# Substitutions in a minibinder against an HTH hxlR-type protein

## The starting design

The starting design was a 79-residue minibinder that laid two helices against an HTH hxlR-type domain-containing protein from Bacillota.

Target sequence: MPVQLNDCPVELVISIIGGRWKIPIYRYLYKNMEPARYSELLRHLPSISKKILTEQLRELEADGIIERKIYLETPPKVEYSLTSRGRSMIVFLNGMSEWGERYIYSEKK

Starting binder: KSIREVLEENEDYLTIIIDDYKMKYAELKALKAKAKAEGESEEDKKRREELEALLKKYKKHIAWLKKERKRLKAALAAQ

Structure prediction before any mutation:
């Protein structure tokens, strides 16, 4: 019996941005407008472990949403920023935020 | 900054650079295998040479960070 694969574009997008930390990371990078250091991300995302932050950043980079730049100076500098592809996601993220504001925040007071 | 804070930053840099080294090394291996099987295009040659140069720099920097880590641990123990 053949397996029928239904690749919904929305489900594919969710697989890229899903989980607890990827949206908070994205929002920080988008708002900041400048490349962010690893320590800035760690400090800004309360309760995230270094192991998890490293894994989340690796996944976002693998999906082409962020880029990592390593400057081999002494000491080294490591920066993260949104790619052009990643920045383009703001269009639908704004829609999600507006929906949440309208239907979730207004109910929670 | 305290010695402990500098040591922690050193550990973070090591983790990040070693991770990127592994990714770039895997890409280099794939390019070498492709070249052996199919011959090497000019574009692939340029990328392979870039990766070889980058990985050489990474190895030097990782060695420096490990040496600095040892120095920092000794300094911390002396406090």

All structures were generated by a model, and their effects on binding were computed rather than measured.

On the binder's first helix, E8 and D12 formed salt bridges with target K50, D19 with target R58 and R68, and D20 with target R68. Binder Y13, I16 and I17 covered a largely nonpolar surface including target Y38, I70, P76 and V78. From the second helix, binder Y58, H61, W64 and L65 rested against the target loop spanning Y71 to K77.

## Round 1: Y13M

Y13M was predicted to stabilize the complex and was carried forward. The first-helix tyrosine had touched target P76 and V78 and hydrogen-bonded to the P76 backbone. Methionine gave up that bond but kept both neighbors and added target K77, while binder H61 gained a hydrogen bond to the target L72 backbone. A flexible side chain may have let the loop settle more comfortably.

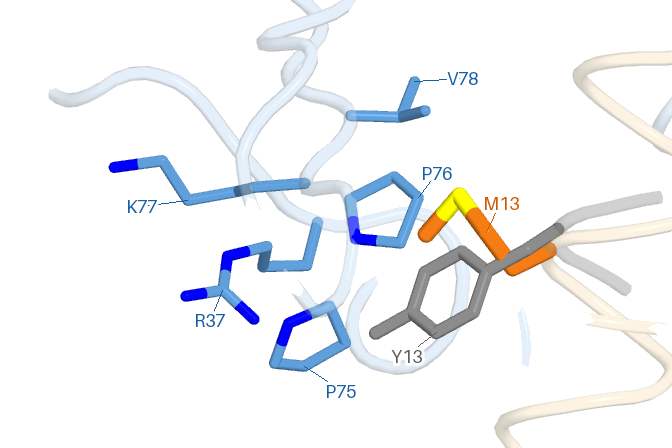
Y13M near target P76, K77 and V78, with the old side chain gray, the new one orange and target residues blue. Only one of the repeated predictions is pictured each time, with dashes for its possible hydrogen bonds; the description keeps to bonds found in a majority of the models.

## Round 2: L65W

Against the best design so far, L65W was computed to be strongly unfavorable. The second-helix leucine had rested on target P76, and tryptophan reached P75 as well. However, binder M13 lost target P76 and K77, and binder H61 lost its bond to the target E73 backbone, suggesting that the large ring crowded the loop. Leucine stayed.

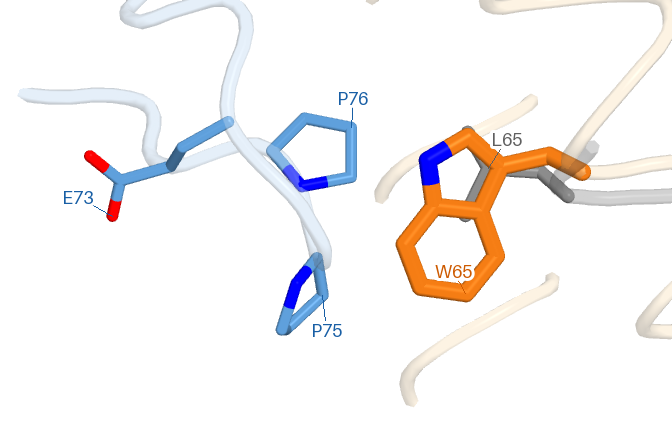
L65W beside target E73, P75 and P76.

## Round 3: E8I, D19A and L65M

Together, E8I, D19A and L65M were predicted to destabilize the complex greatly and were dropped. Binder E8 had paired with target K50, D19 with target R58 and R68, and L65 had touched target P76. Removing two acids from a basic surface was a plausible cost, but the variant could not be placed reliably, leaving its contacts unknown.

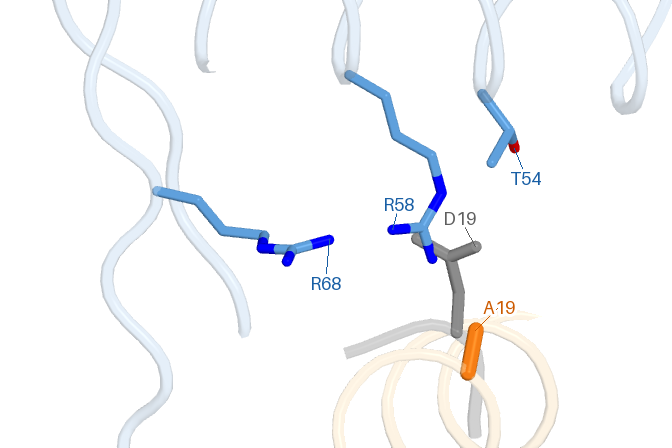
D19A with target T54, R58 and R68.

## Round 4: T15D, D19N and Y58F

The combination of T15D, D19N and Y58F was computed to be unfavorable and was set aside. Binder position 15 had no consistent partner before or after. N19 only grazed target R58, replacing aspartate's salt bridges, and binder F58 kept target L72 but lost I70. Either loss could have contributed.

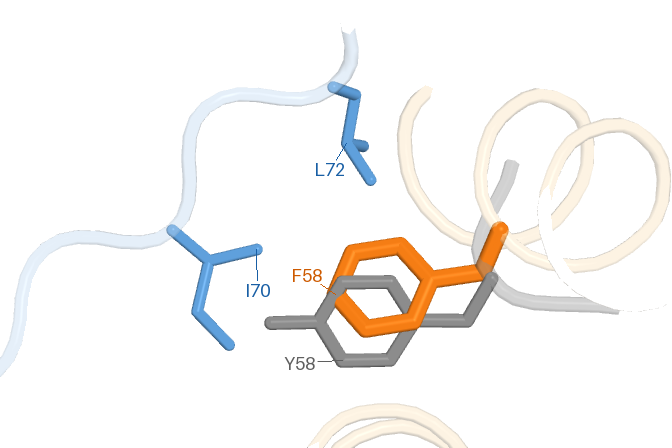
Y58F next to target I70 and L72.

## Round 5: D19Q and H61M

D19Q with H61M was computed to be favorable, and both joined Y13M in the best design so far. Binder Q19 traded the salt bridges for packing on target R58 and a hydrogen bond to R68. On the second helix, M61 lost histidine's backbone hydrogen bonds but stayed against target L72 and P76. Methionine may suit those nonpolar neighbors, though neither substitution was tested alone.

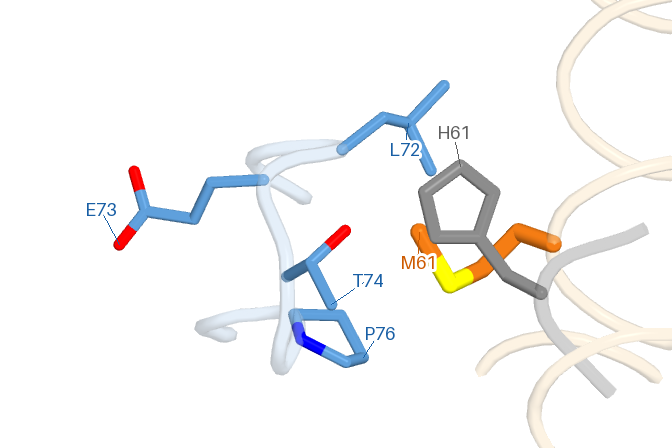
H61M against target L72, E73, T74 and P76.

## Round 6: I17Y, Q19D and W64Y

I17Y, Q19D and W64Y were jointly predicted to stabilize the complex. On the first helix, Y17 kept isoleucine's contacts with target I70 and P76, added V78, and hydrogen-bonded to the backbones of target Y71 and K77. Binder D19 regained a salt bridge with target R58, and Y64 lay on target T74 and P76, where tryptophan had met T74 and P75.

A ring with a polar tip seemed well matched to the loop's nonpolar side chains and available backbone, but the credit belonged to the set. The best design so far now carried Y13M, I17Y, H61M and W64Y.

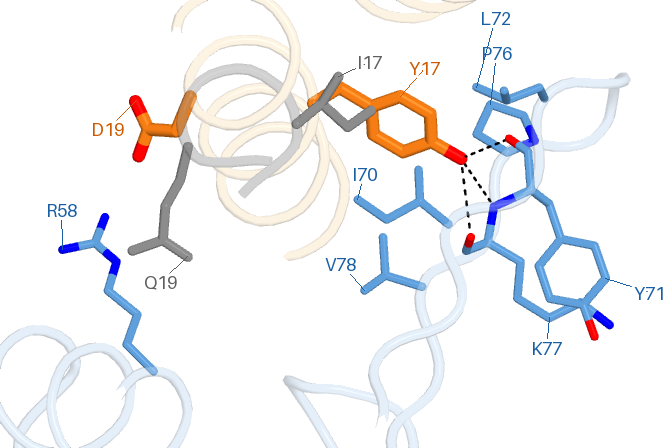
I17Y and Q19D among target R58, I70, Y71, P76, K77 and V78.

## Round 7: E9D, Y17F and D20G

A large destabilization was predicted for E9D, Y17F and D20G, and none was kept. The shorter binder D9 no longer reached target S39. F17, lacking the hydroxyl, lost both backbone bonds along with target P76. G20 gave up the salt bridge to target R68 and packing on I70, and glycine may also have weakened the helix. New contacts from binder M23 and K24 evidently did not compensate.

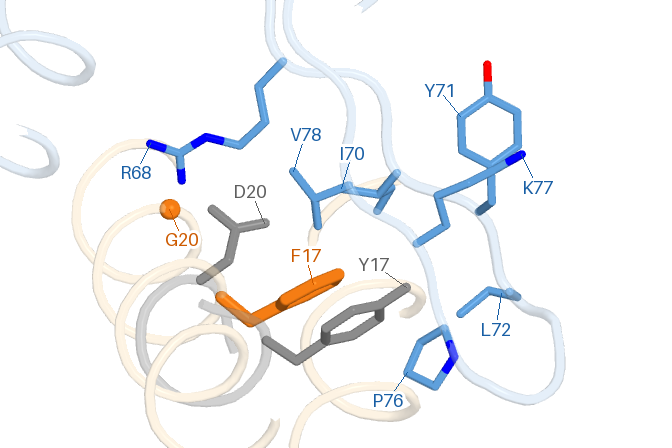
Y17F and D20G near target R68, I70, Y71, P76 and K77.

## Round 8: I16W, Y17E and M61S

I16W, Y17E and M61S were computed to be unfavorable and were discarded. The binder shifted, with W16 meeting target T54, L57, R58 and R68 instead of I70 and V78. Binder E17 lost tyrosine's backbone bonds and paired with target R68, while binder D20 switched to target R58. S61 retained only target L72. The new arrangement apparently came at the expense of the hold on the loop.

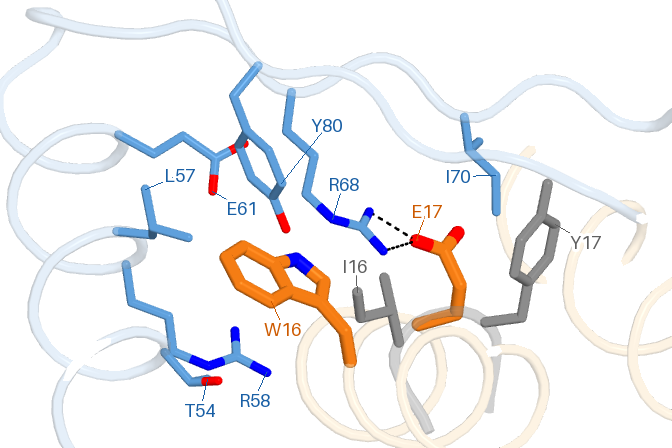
I16W and Y17E with target T54, L57, R58, R68 and I70.

## Round 9: L65W

On the updated design, L65W was again predicted to destabilize the complex severely. Leucine had contacted target P76, whereas the tryptophan variant yielded no dependable bound arrangement. Limited room beside the loop remained a reasonable inference, and leucine was retained.

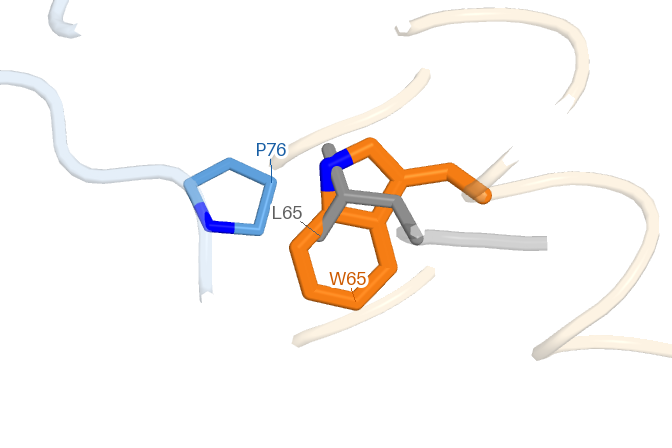
L65W beside target P76.

## Round 10: K57Q

K57Q alone was computed to be highly unfavorable, so lysine stayed. Both side chains lay against target L72 from the second helix. Elsewhere, binder M61 lost target T74 and M13 gained target V78. These small changes did not explain so large an effect.

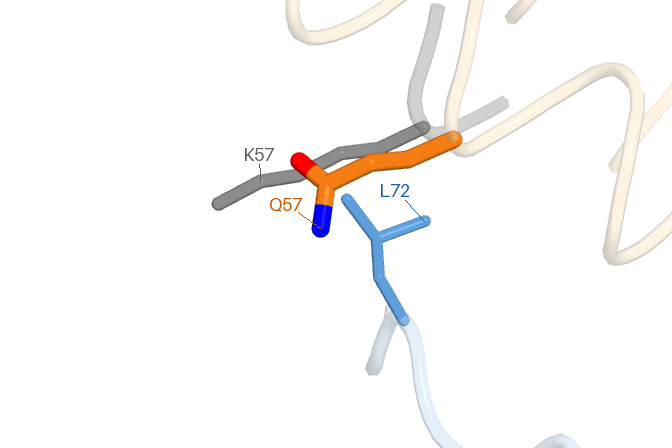
K57Q next to target L72.

## Round 11: Y17V, M61S and Y64K

Y17V, M61S and Y64K were predicted to be strongly destabilizing and were rejected. The three original binder residues had enclosed much of the target loop. Afterward, V17 only brushed target I70, S61 target L72 and P76, and K64 target T74. The smaller or more polar replacements probably left this surface poorly covered.

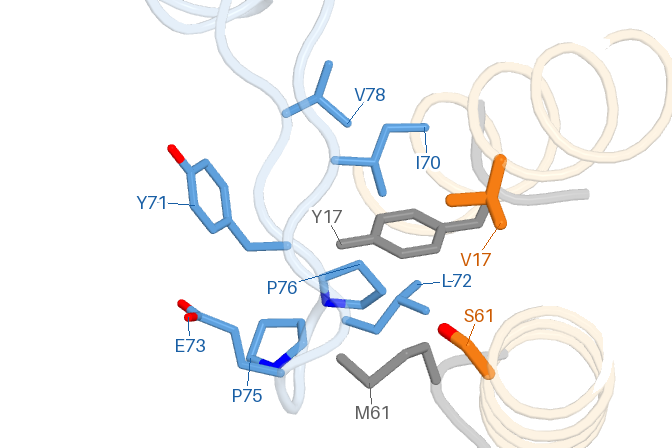
Y17V and M61S around target I70, Y71, L72, P76 and V78.

## Round 12: K57Q and L65W

Pairing K57Q with L65W was computed to be very unfavorable, as each had been separately, and the pair was dropped. Binder Q57 still touched target L72, W65 added target P75 to P76, and E9 lost target S39. Tryptophan's wider reach again came with weaker predicted binding.

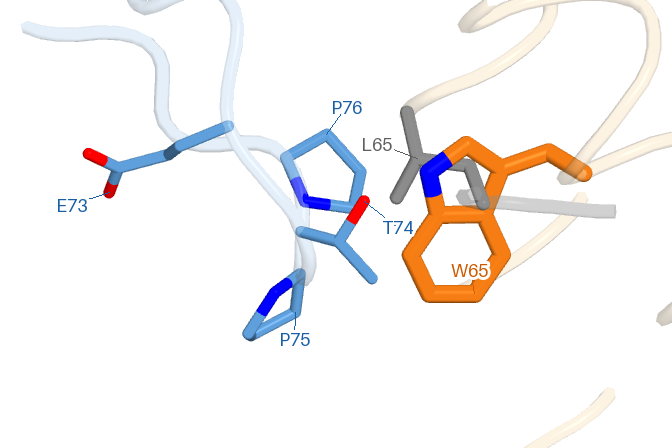
L65W with target E73, T74, P75 and P76.

## Round 13: D19G and Y58H

D19G and Y58H were predicted to destabilize the complex and were not adopted. Glycine removed the salt bridge to target R58, and binder H58 held target L72 but not I70. Lost charge pairing, reduced packing or a more flexible first helix could each have played a part.

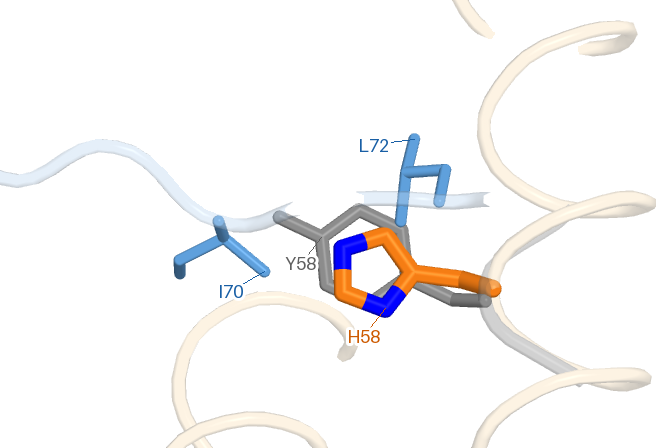
Y58H near target I70 and L72.

## Round 14: Y17Q, Y58H and Y64T

The computed effect of Y17Q, Y58H and Y64T was strongly unfavorable, and the tyrosines stayed. Binder Q17 lost the backbone bonds and scarcely reached target I70, while H58 and T64 had no lasting contact with the loop their predecessors had covered. The binder moved, and its D12 lost the salt bridge to target K50. This suggested that the rings together helped hold it in position.

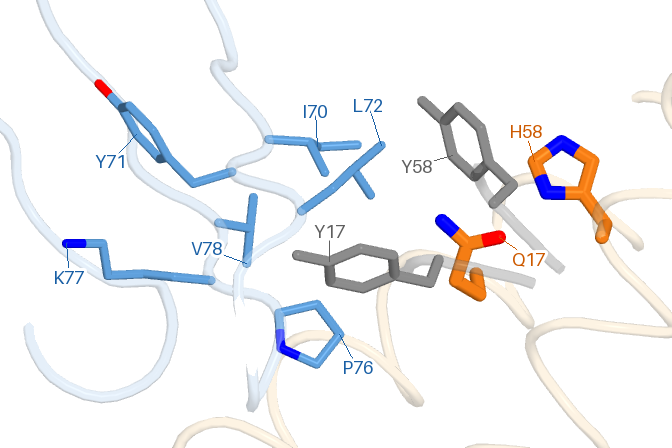
Y17Q and Y58H among target I70, Y71, L72, P76 and K77.

## Round 15: M13E

M13E left the predicted stability essentially unchanged, and methionine was kept. Glutamate exchanged contact with target P76 for a salt bridge to target R37 and packing on K77. With both basic and nonpolar neighbors in reach, this position could apparently trade one interaction for another.

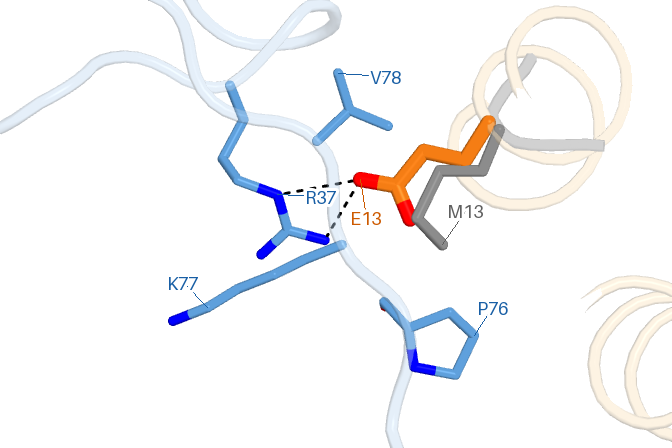
M13E with target R37, P76, K77 and V78.

## Round 16: K57I and Y64S

K57I with Y64S was predicted to destabilize the complex greatly and was discarded. Binder I57 remained on target L72, but S64 lost target T74 and P76, and M61 also lost target T74. Serine was probably too short to replace the ring, although round 10 showed that replacing the lysine could be costly by itself.

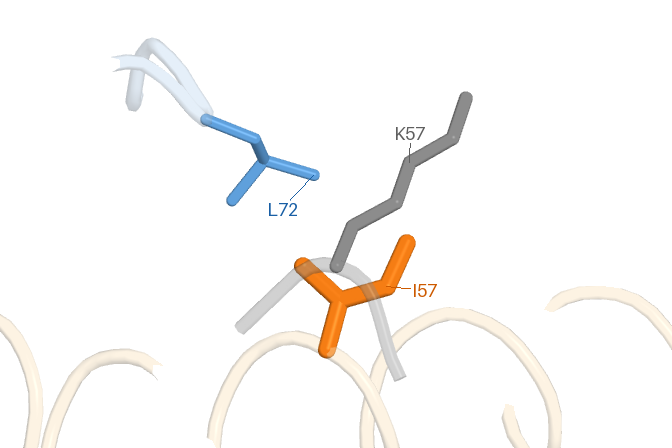
K57I beside target L72.

## Round 17: Y64H

Y64H was computed to be about neutral, and tyrosine remained. Histidine lay against target T74 and P76 just as tyrosine had, suggesting that a flat ring mattered more here than the hydroxyl.

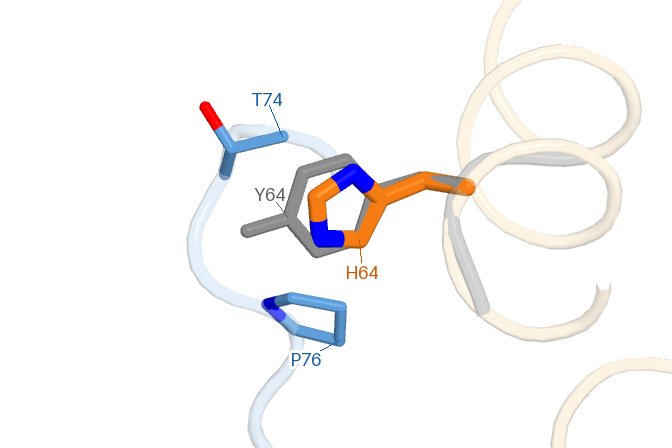
Y64H against target T74 and P76.

## Round 18: E9R and Y58E

E9R and Y58E were computed to be unfavorable and were left out. Binder R9 lost glutamate's contact with target S39, and E58 kept target L72 while losing I70. A carboxylate likely suited that nonpolar pair less well than a ring. An added salt bridge from binder D19 to target R68 did not offset the changes.

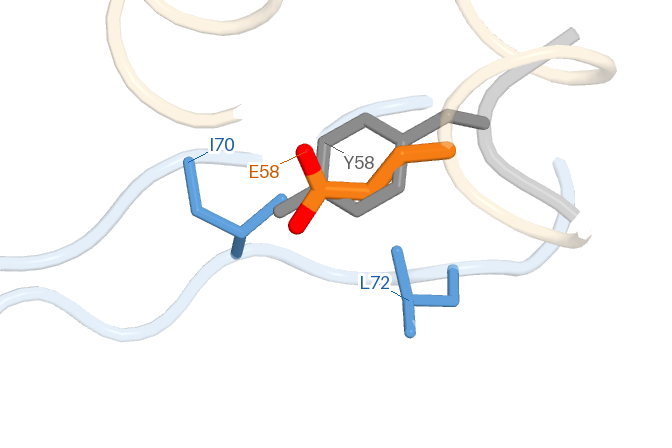
Y58E next to target I70 and L72.

## Round 19: M13Y, T15I and M61K

M13Y, T15I and M61K were predicted to destabilize the complex strongly and were rejected. Binder Y13 regained its bond to the target P76 backbone, and I15 newly touched target K50. Binder K61 hydrogen-bonded to target T74 and the L72 and E73 backbones but left P76, while Y64 lost target T74. Partly burying lysine's charge may have outweighed the new bonds, and the set also reversed the favorable substitution of round 1.

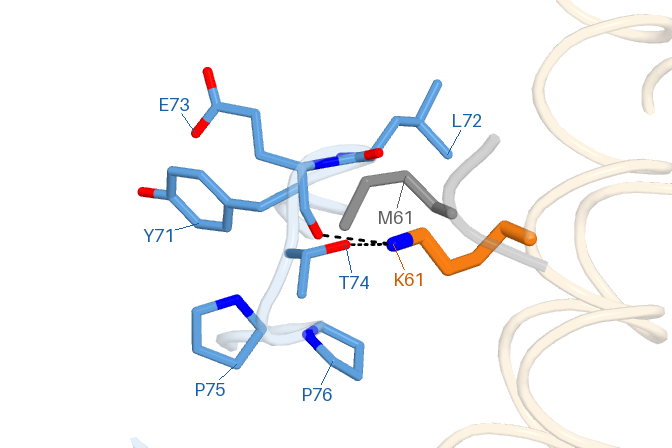
M61K along target L72, E73, T74 and P76.

## The final design: Y13M, I17Y, H61M and W64Y

The best design overall came from round 6. It was predicted to form a far more favorable complex than the starting design, and its interface was modelled with confidence.

Final binder: KSIREVLEENEDMLTIYIDDYKMKYAELKALKAKAKAEGESEEDKKRREELEALLKKYKKMIAYLKKERKRLKAALAAQ

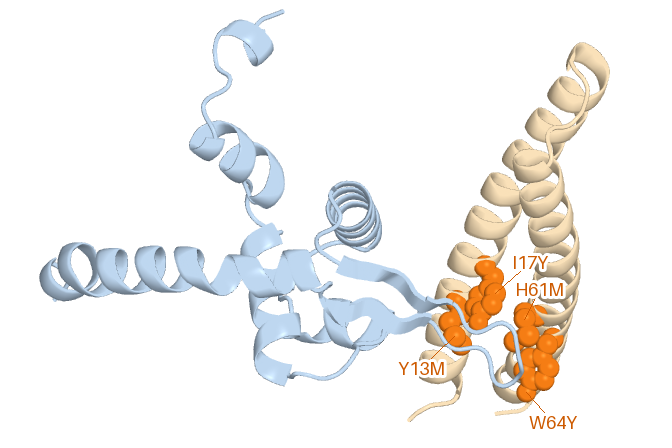
The final complex, with the target pale blue, the binder pale orange and side chains that differ from the start as orange spheres.

## What this target wants from a binder

The predictions favored close packing around the target's Y71 to K77 loop and the flanking I70 and V78. On the binder's first helix, that meant nonpolar I16 and a tyrosine at 17, able both to pack and to bond to the loop backbone. Binder position 13 did better with methionine than tyrosine and accepted glutamate. On the second helix, the favored set was K57, Y58, M61, tyrosine or histidine at 64, and L65.

The favored design also kept acids at binder positions 12, 19 and 20, facing target K50, R58 and R68 respectively, although glutamine at 19 appeared in one improvement. Preferences at binder positions 16, 17, 19, 20, 58 and 61 rested on combined substitutions, and position 12 was never varied.

The predictions argued most directly against tryptophan at binder position 65 and glutamine at 57. They also disfavored combinations that put glycine in place of the acids, or small or charged residues at 17, 58, 61 and 64. Extra hydrogen bonds or salt bridges were no guarantee of better predicted binding when packing on the loop was lost.